Interviewer: The target is the cell division protein ZapA from Gammaproteobacteria: MEKSKVDINILGQDVSVMCTDDEKRILLKSRDRIVAEAEKVKEQTKNVGHDYFLVLVLLNIAGSDIKNQIKLDELSSVEKSLDIINEKIEEALK

The starting design is an antibody Fv, numbered sequentially along each chain: VH: QVKLVESGGGVVQPGRSLRLSCEASGFEYDDDAMHWVRQAPGKGLEWVAVIYFVSGVKYYADSVKGRFTISRDNSKNTVFMQMDSLRAEDTAVYYCHREILIDGRWFSYWGQGTLVTVSS VL: DIQMTQSPSTLSASVGDRVTITCRASQSISKSLAWYQQKAGKAPKLLIYKASSLQSGVPSRFSGSGSETDFTLTISSLQPDDVATYYCQQGFLAPYTFGQGTKVEIK

Computed backbone of the complex, before any changes:
């Protein structure tokens, strides 16, 4: 597992992270996601301070993550129900 | 030997289309972004568009949104800008531009520019 | 969109004069500001990045300062080679807007 230094700028902050190649791809996608959320916040707010602006961006990302986790939990519940049904069908055909 | 080369400029009538190309070579980091910047004769610089290579995310200036499309080919060494519904106001030299961050230092690279003239 | 307001539009000074150009952003851009020099018929050249960091090969008479919304480019002693148009650009959020430019001339 080889790591190298990656330098990126996120919303005006220079960040250095030691990454594998796979981690670098995730890092770059994460930067692009953060910028996209910041663009949304920019259009919805005016004259807020820099720190407050960043907190709003963090809330958007964290809120989206919570919503995605709820959806994943719902899908997992459906998958478990289908597995149980399949097991009962397979046992009945023995 | 980092190099950016624009091509595809020319003289066209209003309402017509052109496609610009920016060919990049010698870049050590090929997974960030490429921008188009234009300059009308005797005027200042105007940022036009960006494409982020990994995500494919694109942004445009309001003056060109809906008419211009930035894209990247499968080889990932060439960025295009399709310019549709051209207007006289789009007359400018078009530059491709790339910035690279290494160890807290920014490096800025520009092509030579390609001239687009939109006139009847 | 983040507006970048540059002043003055034109500046005429003598060789050796201290020259100051200002750039104001319509919202905080932290230190995400670059200064470019452009001579007639050429692509722009990066002078200053991150508001105050001098690019390699740029004379030390150039300096930049500021953060948040108010930024300054200073030429401590104007030279004939500095006759050009100067632009600020914010790199914080798209669209990555430029100031309108400042033409610097020798009297």
């Amino acid at each position: 597992m080889e790591k190298s230094k990656v330098d990126i700028n996120i919303l005006g902050q220079d960040v250095s992270v030691m990454c594998t190649d796979d981690e670098k791809r995730i890092l770059l996608k994460s930067r692009d996601r953060i910028v996209a959320e910041a663009e949304k916040v920019k259009e919805q707010t005016k004259n807020v301070g820099h720190d407050y602006f960043l907190v709003l961006v963090l809330l958007n990302i964290a809120g989206s993550d919570i919503k995605n986790q709820i959806k994943l939990d719902e899908l997992s519940s459906v998958e478990k129900s289908l597995d149980i049904i399949n097991e009962k069908i397979e046992e009945a055909l023995k | 030997q980092v190099k950016l080369v624009e091509s595809g400029g020319g003289v066209v009538q209003p309402g017509r289309s052109l496609r610009l190309s920016c060919e990049a070579s010698g870049f050590e980091y090929d997974d960030d972004a490429m921008h188009w910047v234009r300059q009308a004769p005797g005027k200042g610089l105007e940022w036009v568009a960006v494409i982020y290579f990994v995500s494919g995310v694109k942004y445009y200036a309001d003056s060109v949104k809906g008419r211009f499309t930035i894209s990247r080919d499968n080889s990932k060494n060439t960025v295009f800008m399709q310019m549709d519904s051209l207007r006289a106001e789009d007359t400018a030299v078009y530059y491709c531009h790339r910035e690279i961050l290494i160890d807290g230092r920014w490096f800025s690279y520009w092509g030579q520019g390609t001239l687009v003239t939109v006139s009847s | 969109d983040i507006q970048m307001t540059q002043s003055p539009s034109t500046l005429s000074a003598s060789v050796g004069d201290r020259v100051t150009i200002t750039c104001r952003a319509s919202q905080s851009i932290s230190k995400s500001l670059a200064w470019y020099q452009q001579k007639a018929g050429k692509a722009p050249k990066l002078l200053i990045y991150k508001a105050s960091s001098l690019q390699s090969g740029v004379p030390s008479r150039f300096s930049g300062s500021g953060s948040e919304t108010d930024f300054t480019l200073t030429i401590s002693s104007l030279q004939p080679d500095d006759v050009a148009t100067y632009y600020c650009q914010q790199g914080f959020l798209a669209p990555y807007t430029f100031g309108q430019g400042t033409k610097v001339e020798i009297k």

How does it sit?

Designer: It spans the target's strands and helices. Heavy-chain CDR-H3 lies along the strand residues from Lys5 to Asp14, while CDR-H1 and CDR-H2 follow the helix from Lys24 to Glu39. Light-chain CDR-L3 nestles among the target's Leu11, Ala38, Glu39, Lys42, His50 and Phe53, and light-chain Lys50 pairs with target Asp14. All structures and binding outcomes here are computed estimates; none has been measured.

Interviewer: Which direction does predicted affinity move with heavy-chain V54L?

Designer: Downward. Val54, in CDR-H2, rests against the target's Leu28 and Lys29. With leucine there is no reliable pose, so I can only infer that a longer side chain fits poorly against this helix.

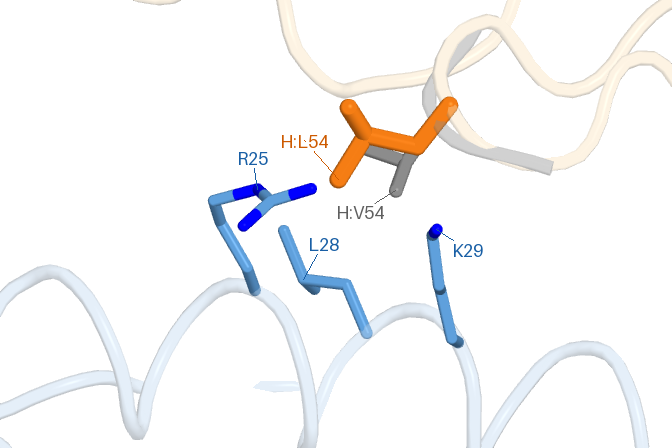
Heavy-chain V54L beside target Arg25, Leu28 and Lys29, with the old side chain gray, the new one orange and target residues blue. Dashes in these pictures mark polar contacts in a single prediction; only those that persist from model to model count as bonds in the text.

Interviewer: Would you keep heavy-chain V57L or drop it?

Designer: Drop it; predicted binding suffers. Val57, also in CDR-H2, has no steady contact with the target, and the variant's placement is uncertain. The contacts don't explain the loss.

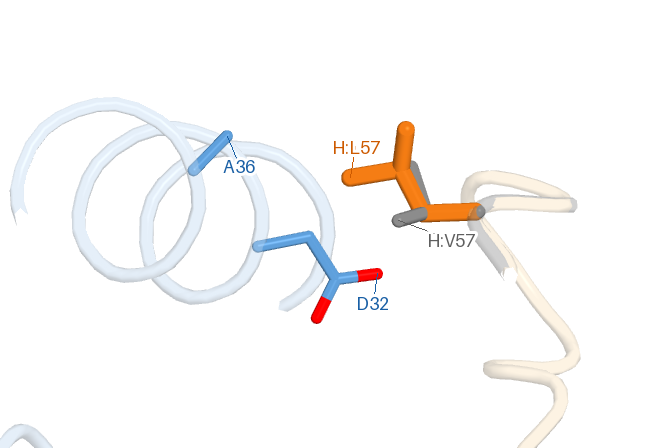
Heavy-chain V57L with target Asp32 and Ala36.

Interviewer: What do heavy-chain D31E, S55F and L101I together do to the strength of the complex?

Designer: They weaken it in the prediction. In the parent sequence, our best so far, heavy-chain Asp31 forms a salt bridge with target Lys24, Ser55 hydrogen-bonds to target Asp32, and Leu101 lies on target Asp7, Ile8, Asn9 and Asp14. The replacements lengthen the acid, remove the hydroxyl and move a branch toward the backbone. No dependable pose results, and I can't single out a cause.

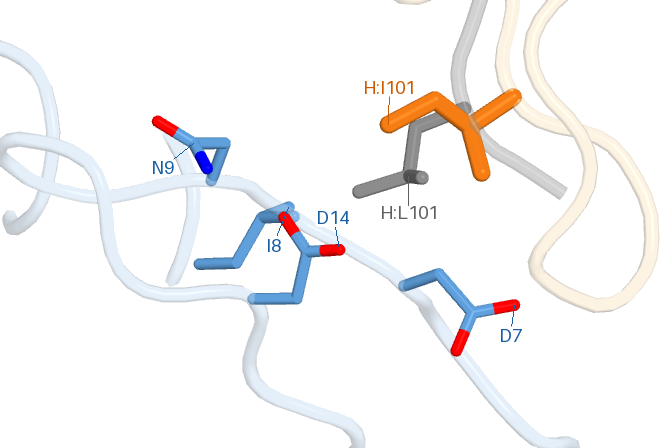
Heavy-chain L101I laid onto the parent's pose, with target Asp7, Ile8, Asn9 and Asp14.

Interviewer: Would light-chain S28D count as affinity-maturing?

Designer: No, predicted affinity stays flat. Ser28 in CDR-L1 grazes the target's His50. Aspartate sits against it more fully but forms no salt bridge, and the closer contact seems to add little.

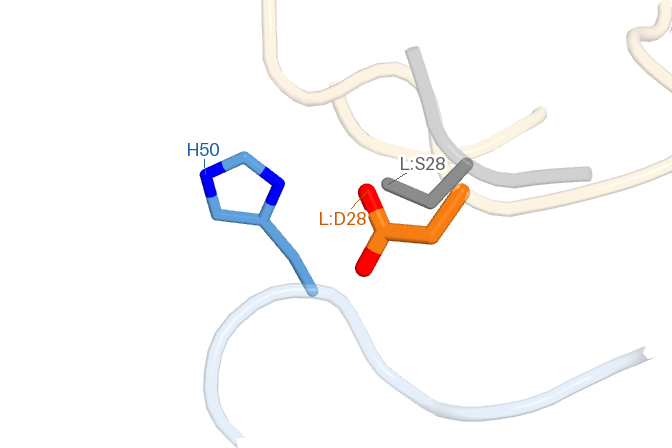
Light-chain S28D with target His50.

Interviewer: Which way does affinity go with heavy-chain W106L?

Designer: It is predicted to stay put. Trp106 in CDR-H3 leans on target Asn9, which leucine doesn't steadily reach. Heavy-chain Leu101 also loses target Asn9 and Asp14, and light-chain Leu93 loses target Phe53, while light-chain Lys50 settles closer against Asp14. The large ring appears dispensable.

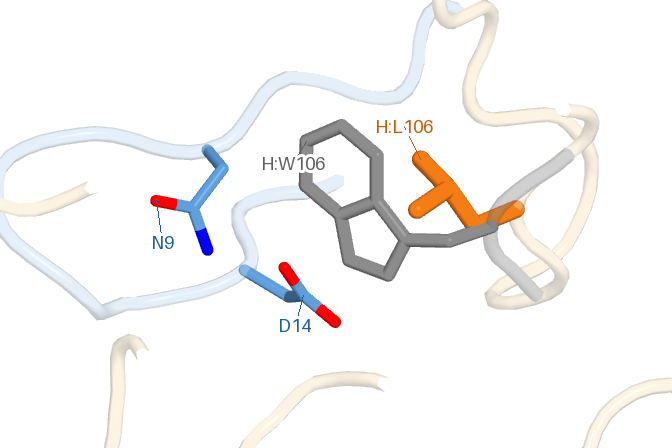
Heavy-chain W106L with target Asn9 and Asp14.

Interviewer: Keep or drop a step combining heavy-chain Y59A and I102N with light-chain L93F?

Designer: Drop it; predicted binding suffers badly. Heavy-chain Tyr59 lies against target Glu39, heavy-chain Ile102 brushes target Asp7, and light-chain Leu93 fits among target Ala38, Glu39, Lys42 and Phe53. The variant finds no convincing pose. Losing one ring, adding polarity or crowding in another ring could each be responsible.

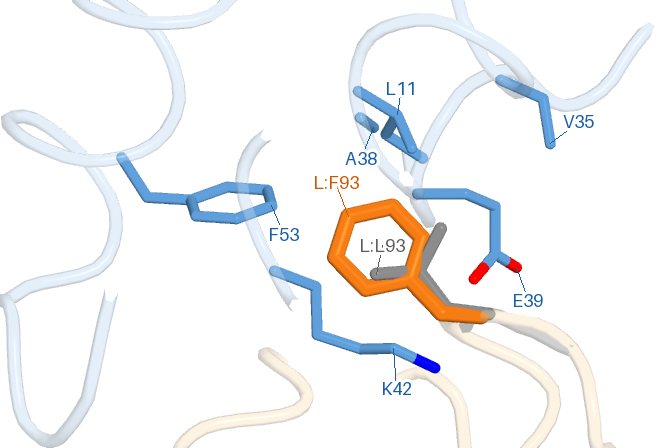
Light-chain L93F laid onto the parent's pose, with target Leu11, Val35, Ala38, Glu39, Lys42 and Phe53.

Interviewer: What does heavy-chain Y52I do to the complex?

Designer: It greatly weakens the modelled binding. Tyr52 in CDR-H2 lies against the target's Asp32, and with isoleucine the pose becomes unreliable. A branched hydrocarbon with no polar group probably suits this charged patch poorly.

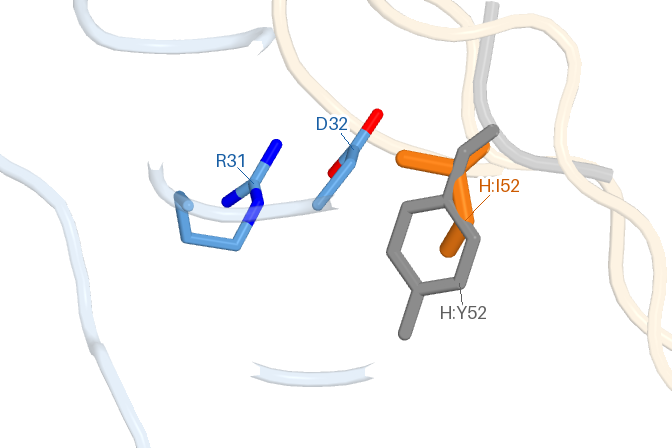
Heavy-chain Y52I laid onto the parent's pose, with target Arg31 and Asp32.

Interviewer: Is light-chain P95G an affinity-maturing change?

Designer: Yes, it matures predicted affinity and enters the parent sequence. Pro95 in CDR-L3 just reaches target Lys42, and glycine instead skims Glu39. Light-chain Leu93 loses target Phe53, and light-chain Ala94 loses its backbone hydrogen bond to Lys42. Those contacts don't explain a gain; perhaps a more flexible loop settles more comfortably.

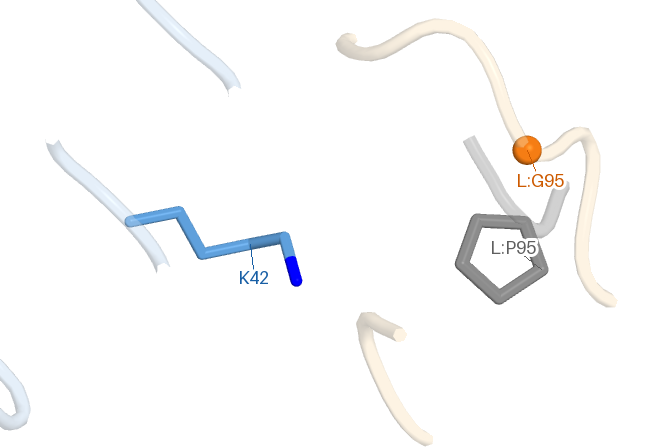
Light-chain P95G with target Lys42.

Interviewer: Where does heavy-chain L101M take the affinity?

Designer: Downward, by prediction. Methionine keeps leucine's contacts with target Asp7, Ile8 and Asp14 but loses Asn9. A slender, flexible side chain may cover this strand surface less well.

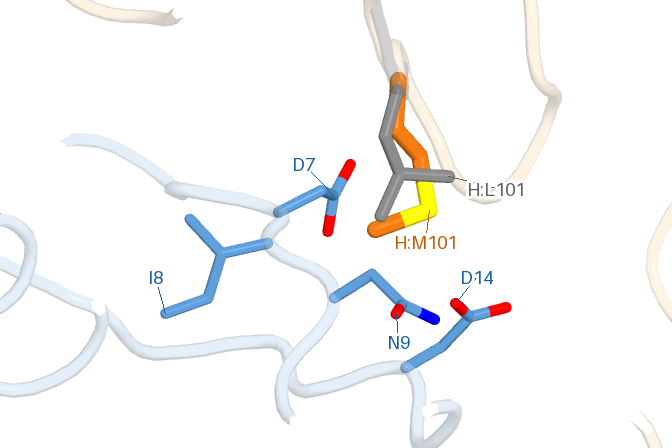
Heavy-chain L101M with target Asp7, Ile8, Asn9 and Asp14.

Interviewer: Would you keep light-chain K50Y?

Designer: No; predicted binding falls steeply. Lys50 in CDR-L2 makes a salt bridge with target Asp14. Neutral tyrosine cannot, and the variant has no trustworthy pose, which suggests the charge pair matters.

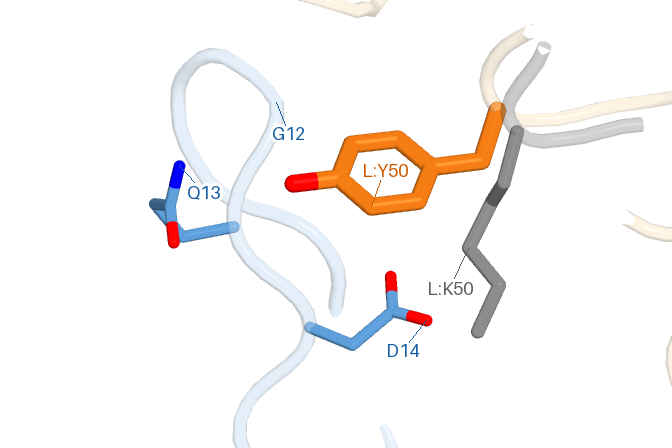
Light-chain K50Y laid onto the parent's pose, with target Gly12, Gln13 and Asp14.

Interviewer: What does heavy-chain V54F do to binding strength?

Designer: It weakens the predicted complex. The ring keeps valine's contacts with target Leu28 and Lys29 and adds Arg25, and light-chain Ala94 regains its bond to target Lys42. But heavy-chain Tyr52 comes off target Arg31 and Asp32, and light-chain Gln27 off Lys42. As with leucine, I suspect the extra bulk disturbs the fit.

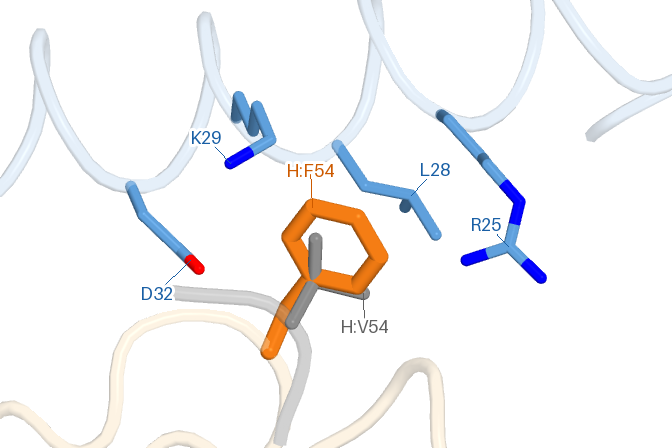
Heavy-chain V54F with target Arg25, Leu28, Lys29 and Asp32.

Interviewer: Does heavy-chain L101Y mature affinity?

Designer: No, it severely erodes predicted affinity. No credible pose remains with tyrosine in leucine's place on the target's strands. Alongside methionine, this suggests that leucine's particular shape matters here.

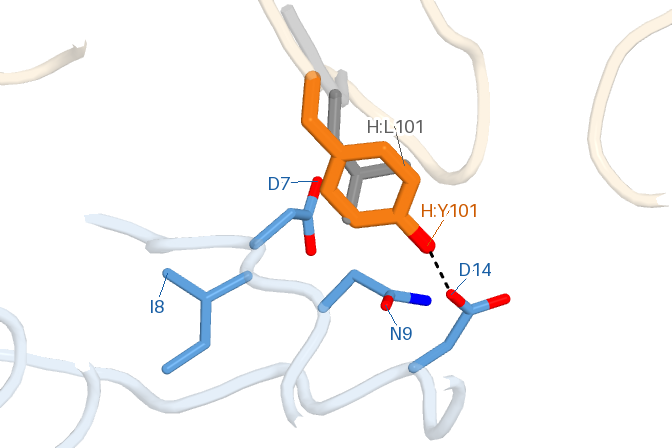
Heavy-chain L101Y with target Asp7, Ile8, Asn9 and Asp14.

Interviewer: Which direction does affinity move with heavy-chain S55T?

Designer: Sharply downward in the prediction. Ser55 holds target Asp32 through side-chain and backbone hydrogen bonds. Threonine keeps a hydroxyl, yet the pose is no longer secure. Its added methyl may be hard to accommodate among the present neighbors.

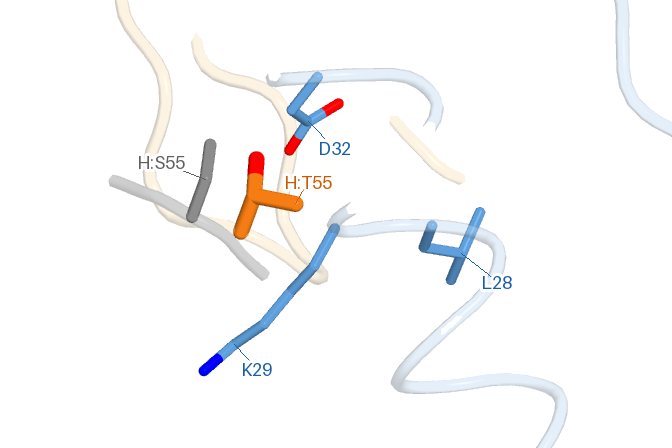
Heavy-chain S55T laid onto the parent's pose, with target Leu28, Lys29 and Asp32.

Interviewer: Keep or drop heavy-chain E99K?

Designer: Keep it; predicted binding improves, so it joins the parent sequence. Neither glutamate nor lysine at this CDR-H3 position steadily touches the target, so contacts offer no explanation. Reversing the charge might ease repulsion from target Asp7 and Asp14, or alter the loop's shape.

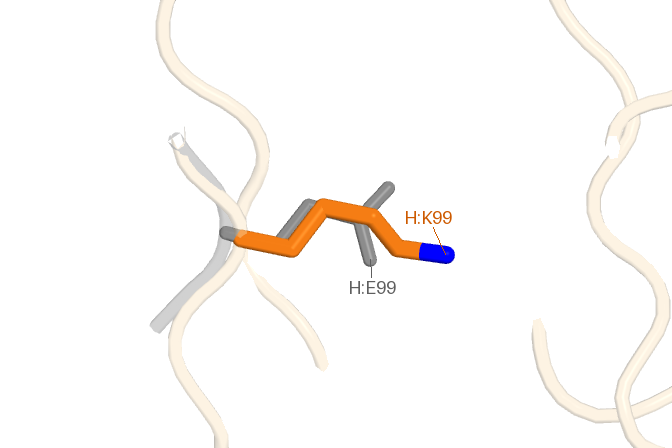
Heavy-chain E99K, with no target residue close enough to draw.

Interviewer: What do heavy-chain Y52N and Y59W with light-chain K50G do to the complex?

Designer: They weaken it, as modelled. Heavy-chain Asn52 gains a hydrogen bond to target Asp32 but gives up tyrosine's contact with Arg31. Heavy-chain Trp59 stays on target Glu39, and light-chain Ile2 picks up target Lys42. Light-chain Gly50 forfeits the salt bridge to target Asp14, a plausible cost given K50Y, though this step doesn't isolate it.

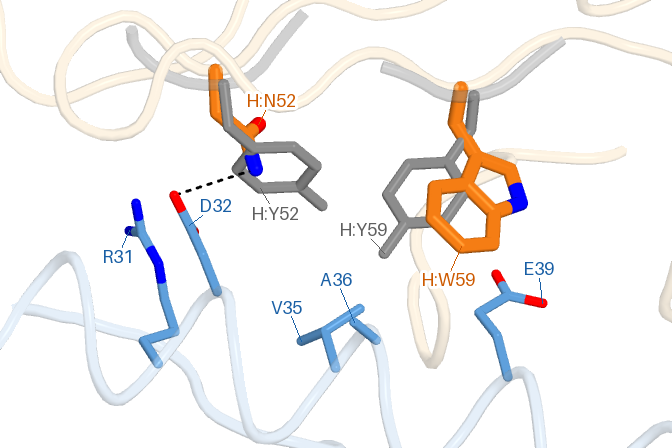
Heavy-chain Y52N and Y59W with target Arg31, Asp32, Val35, Ala36 and Glu39.

Interviewer: Would you call light-chain F92L affinity-maturing?

Designer: No, computed affinity is about level. Phe92 in CDR-L3 touches target Leu11, His50 and Phe53; leucine retains only Leu11. Other shifts may compensate: light-chain Asp1 forms a salt bridge with target Lys42, light-chain Gln27 moves from Lys42 to Lys46, and light-chain Ala94 rests against target Glu39.

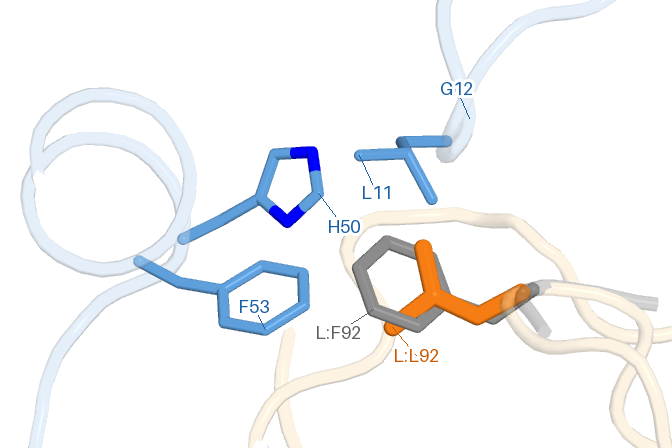
Light-chain F92L with target Leu11, Gly12, His50 and Phe53.

Interviewer: Which way does light-chain S30L move affinity?

Designer: Nowhere much, by prediction. Ser30 in CDR-L1 meets target His50. Leucine keeps that and reaches target Gly12, as does light-chain Phe92. Glycine offers little hydrophobic surface, which may be why nothing is gained.

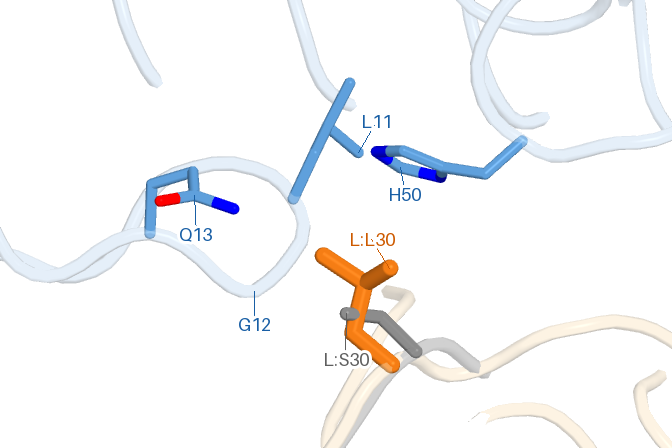
Light-chain S30L with target Leu11, Gly12, Gln13 and His50.

Interviewer: Would you keep heavy-chain Y52R and S55T combined with light-chain Q27W?

Designer: Keep them all; predicted binding improves. Heavy-chain Arg52 turns tyrosine's contact with target Asp32 into a salt bridge, despite the like charge of target Arg31 nearby. Heavy-chain Thr55 loses serine's backbone bond but still hydrogen-bonds to Asp32 and adds target Lys29.

In CDR-L1, light-chain Gln27 rests only on target Lys42, whereas tryptophan spreads across Lys42, Thr45, Lys46, Asn47 and Phe53. A broad ring suits both lysine's hydrocarbon stem and an aromatic neighbor. Light-chain Ile2 and Ser28 also gain target Lys42 and Gly49, respectively. No single replacement can take the credit. Since S55T alone fares badly, it is either tolerated in this new setting or outweighed by its companions.

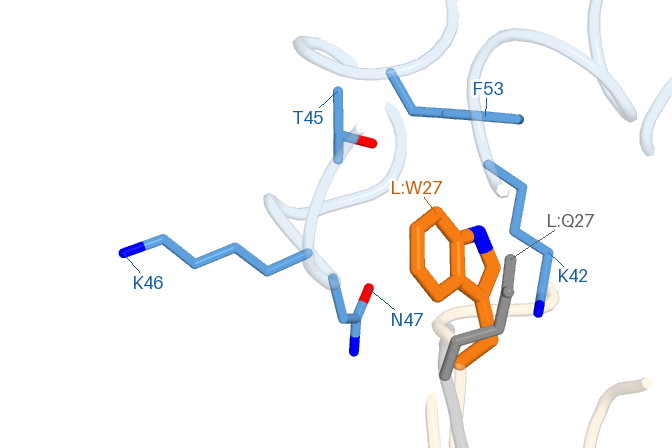
Light-chain Q27W with target Lys42, Thr45, Lys46, Asn47 and Phe53.

Interviewer: Which design comes out best overall?

Designer: The one carrying heavy-chain Y52R, S55T and E99K with light-chain Q27W and P95G. It is predicted to bind far better than the start, with a confidently modelled interface.

Its sequence is: VH: QVKLVESGGGVVQPGRSLRLSCEASGFEYDDDAMHWVRQAPGKGLEWVAVIRFVTGVKYYADSVKGRFTISRDNSKNTVFMQMDSLRAEDTAVYYCHRKILIDGRWFSYWGQGTLVTVSS VL: DIQMTQSPSTLSASVGDRVTITCRASWSISKSLAWYQQKAGKAPKLLIYKASSLQSGVPSRFSGSGSETDFTLTISSLQPDDVATYYCQQGFLAGYTFGQGTKVEIK

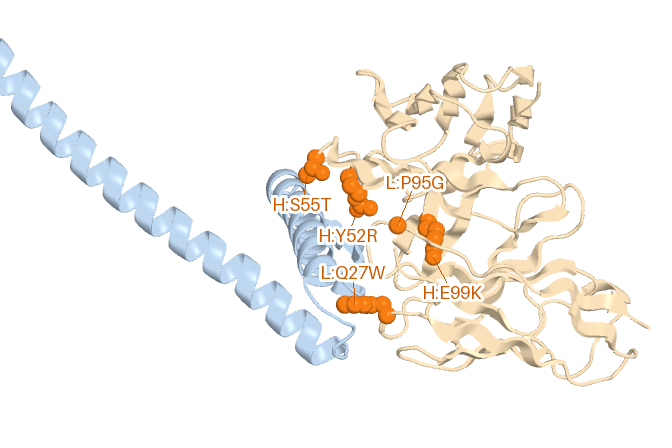
The whole final complex, with the target pale blue, the binder pale orange and side chains that differ from the start as orange spheres.

Interviewer: What does this target want from a binder?

Designer: On the target's strands, the predictions favor leucine at heavy-chain 101 and a positive light-chain Lys50 facing Asp14, with heavy-chain Asp103 paired to target Lys5. Along the helix, they favor a compact heavy-chain Val54 on target Leu28 and polar partners for target Asp32, supplied here by heavy-chain Arg52 and Thr55. Heavy-chain Asp32 pairs with target Arg31, and heavy-chain Tyr59 covers target Glu39.

Across the target's Leu11 and its stretch from Ala38 to Phe53, the favored design places hydrophobic light-chain Trp27, Phe92 and Leu93, although Trp27 is tested only in combination and position 92 tolerates leucine. Light-chain Gly95 and heavy-chain Lys99 help with little or no direct contact.

The predictions argue against larger side chains at heavy-chain 54 and 57, isoleucine at 52, S55T on its own, replacing heavy-chain Leu101, and removing the charge at light-chain 50. Extra contact alone, as at light-chain 28 and 30, brings no expected gain.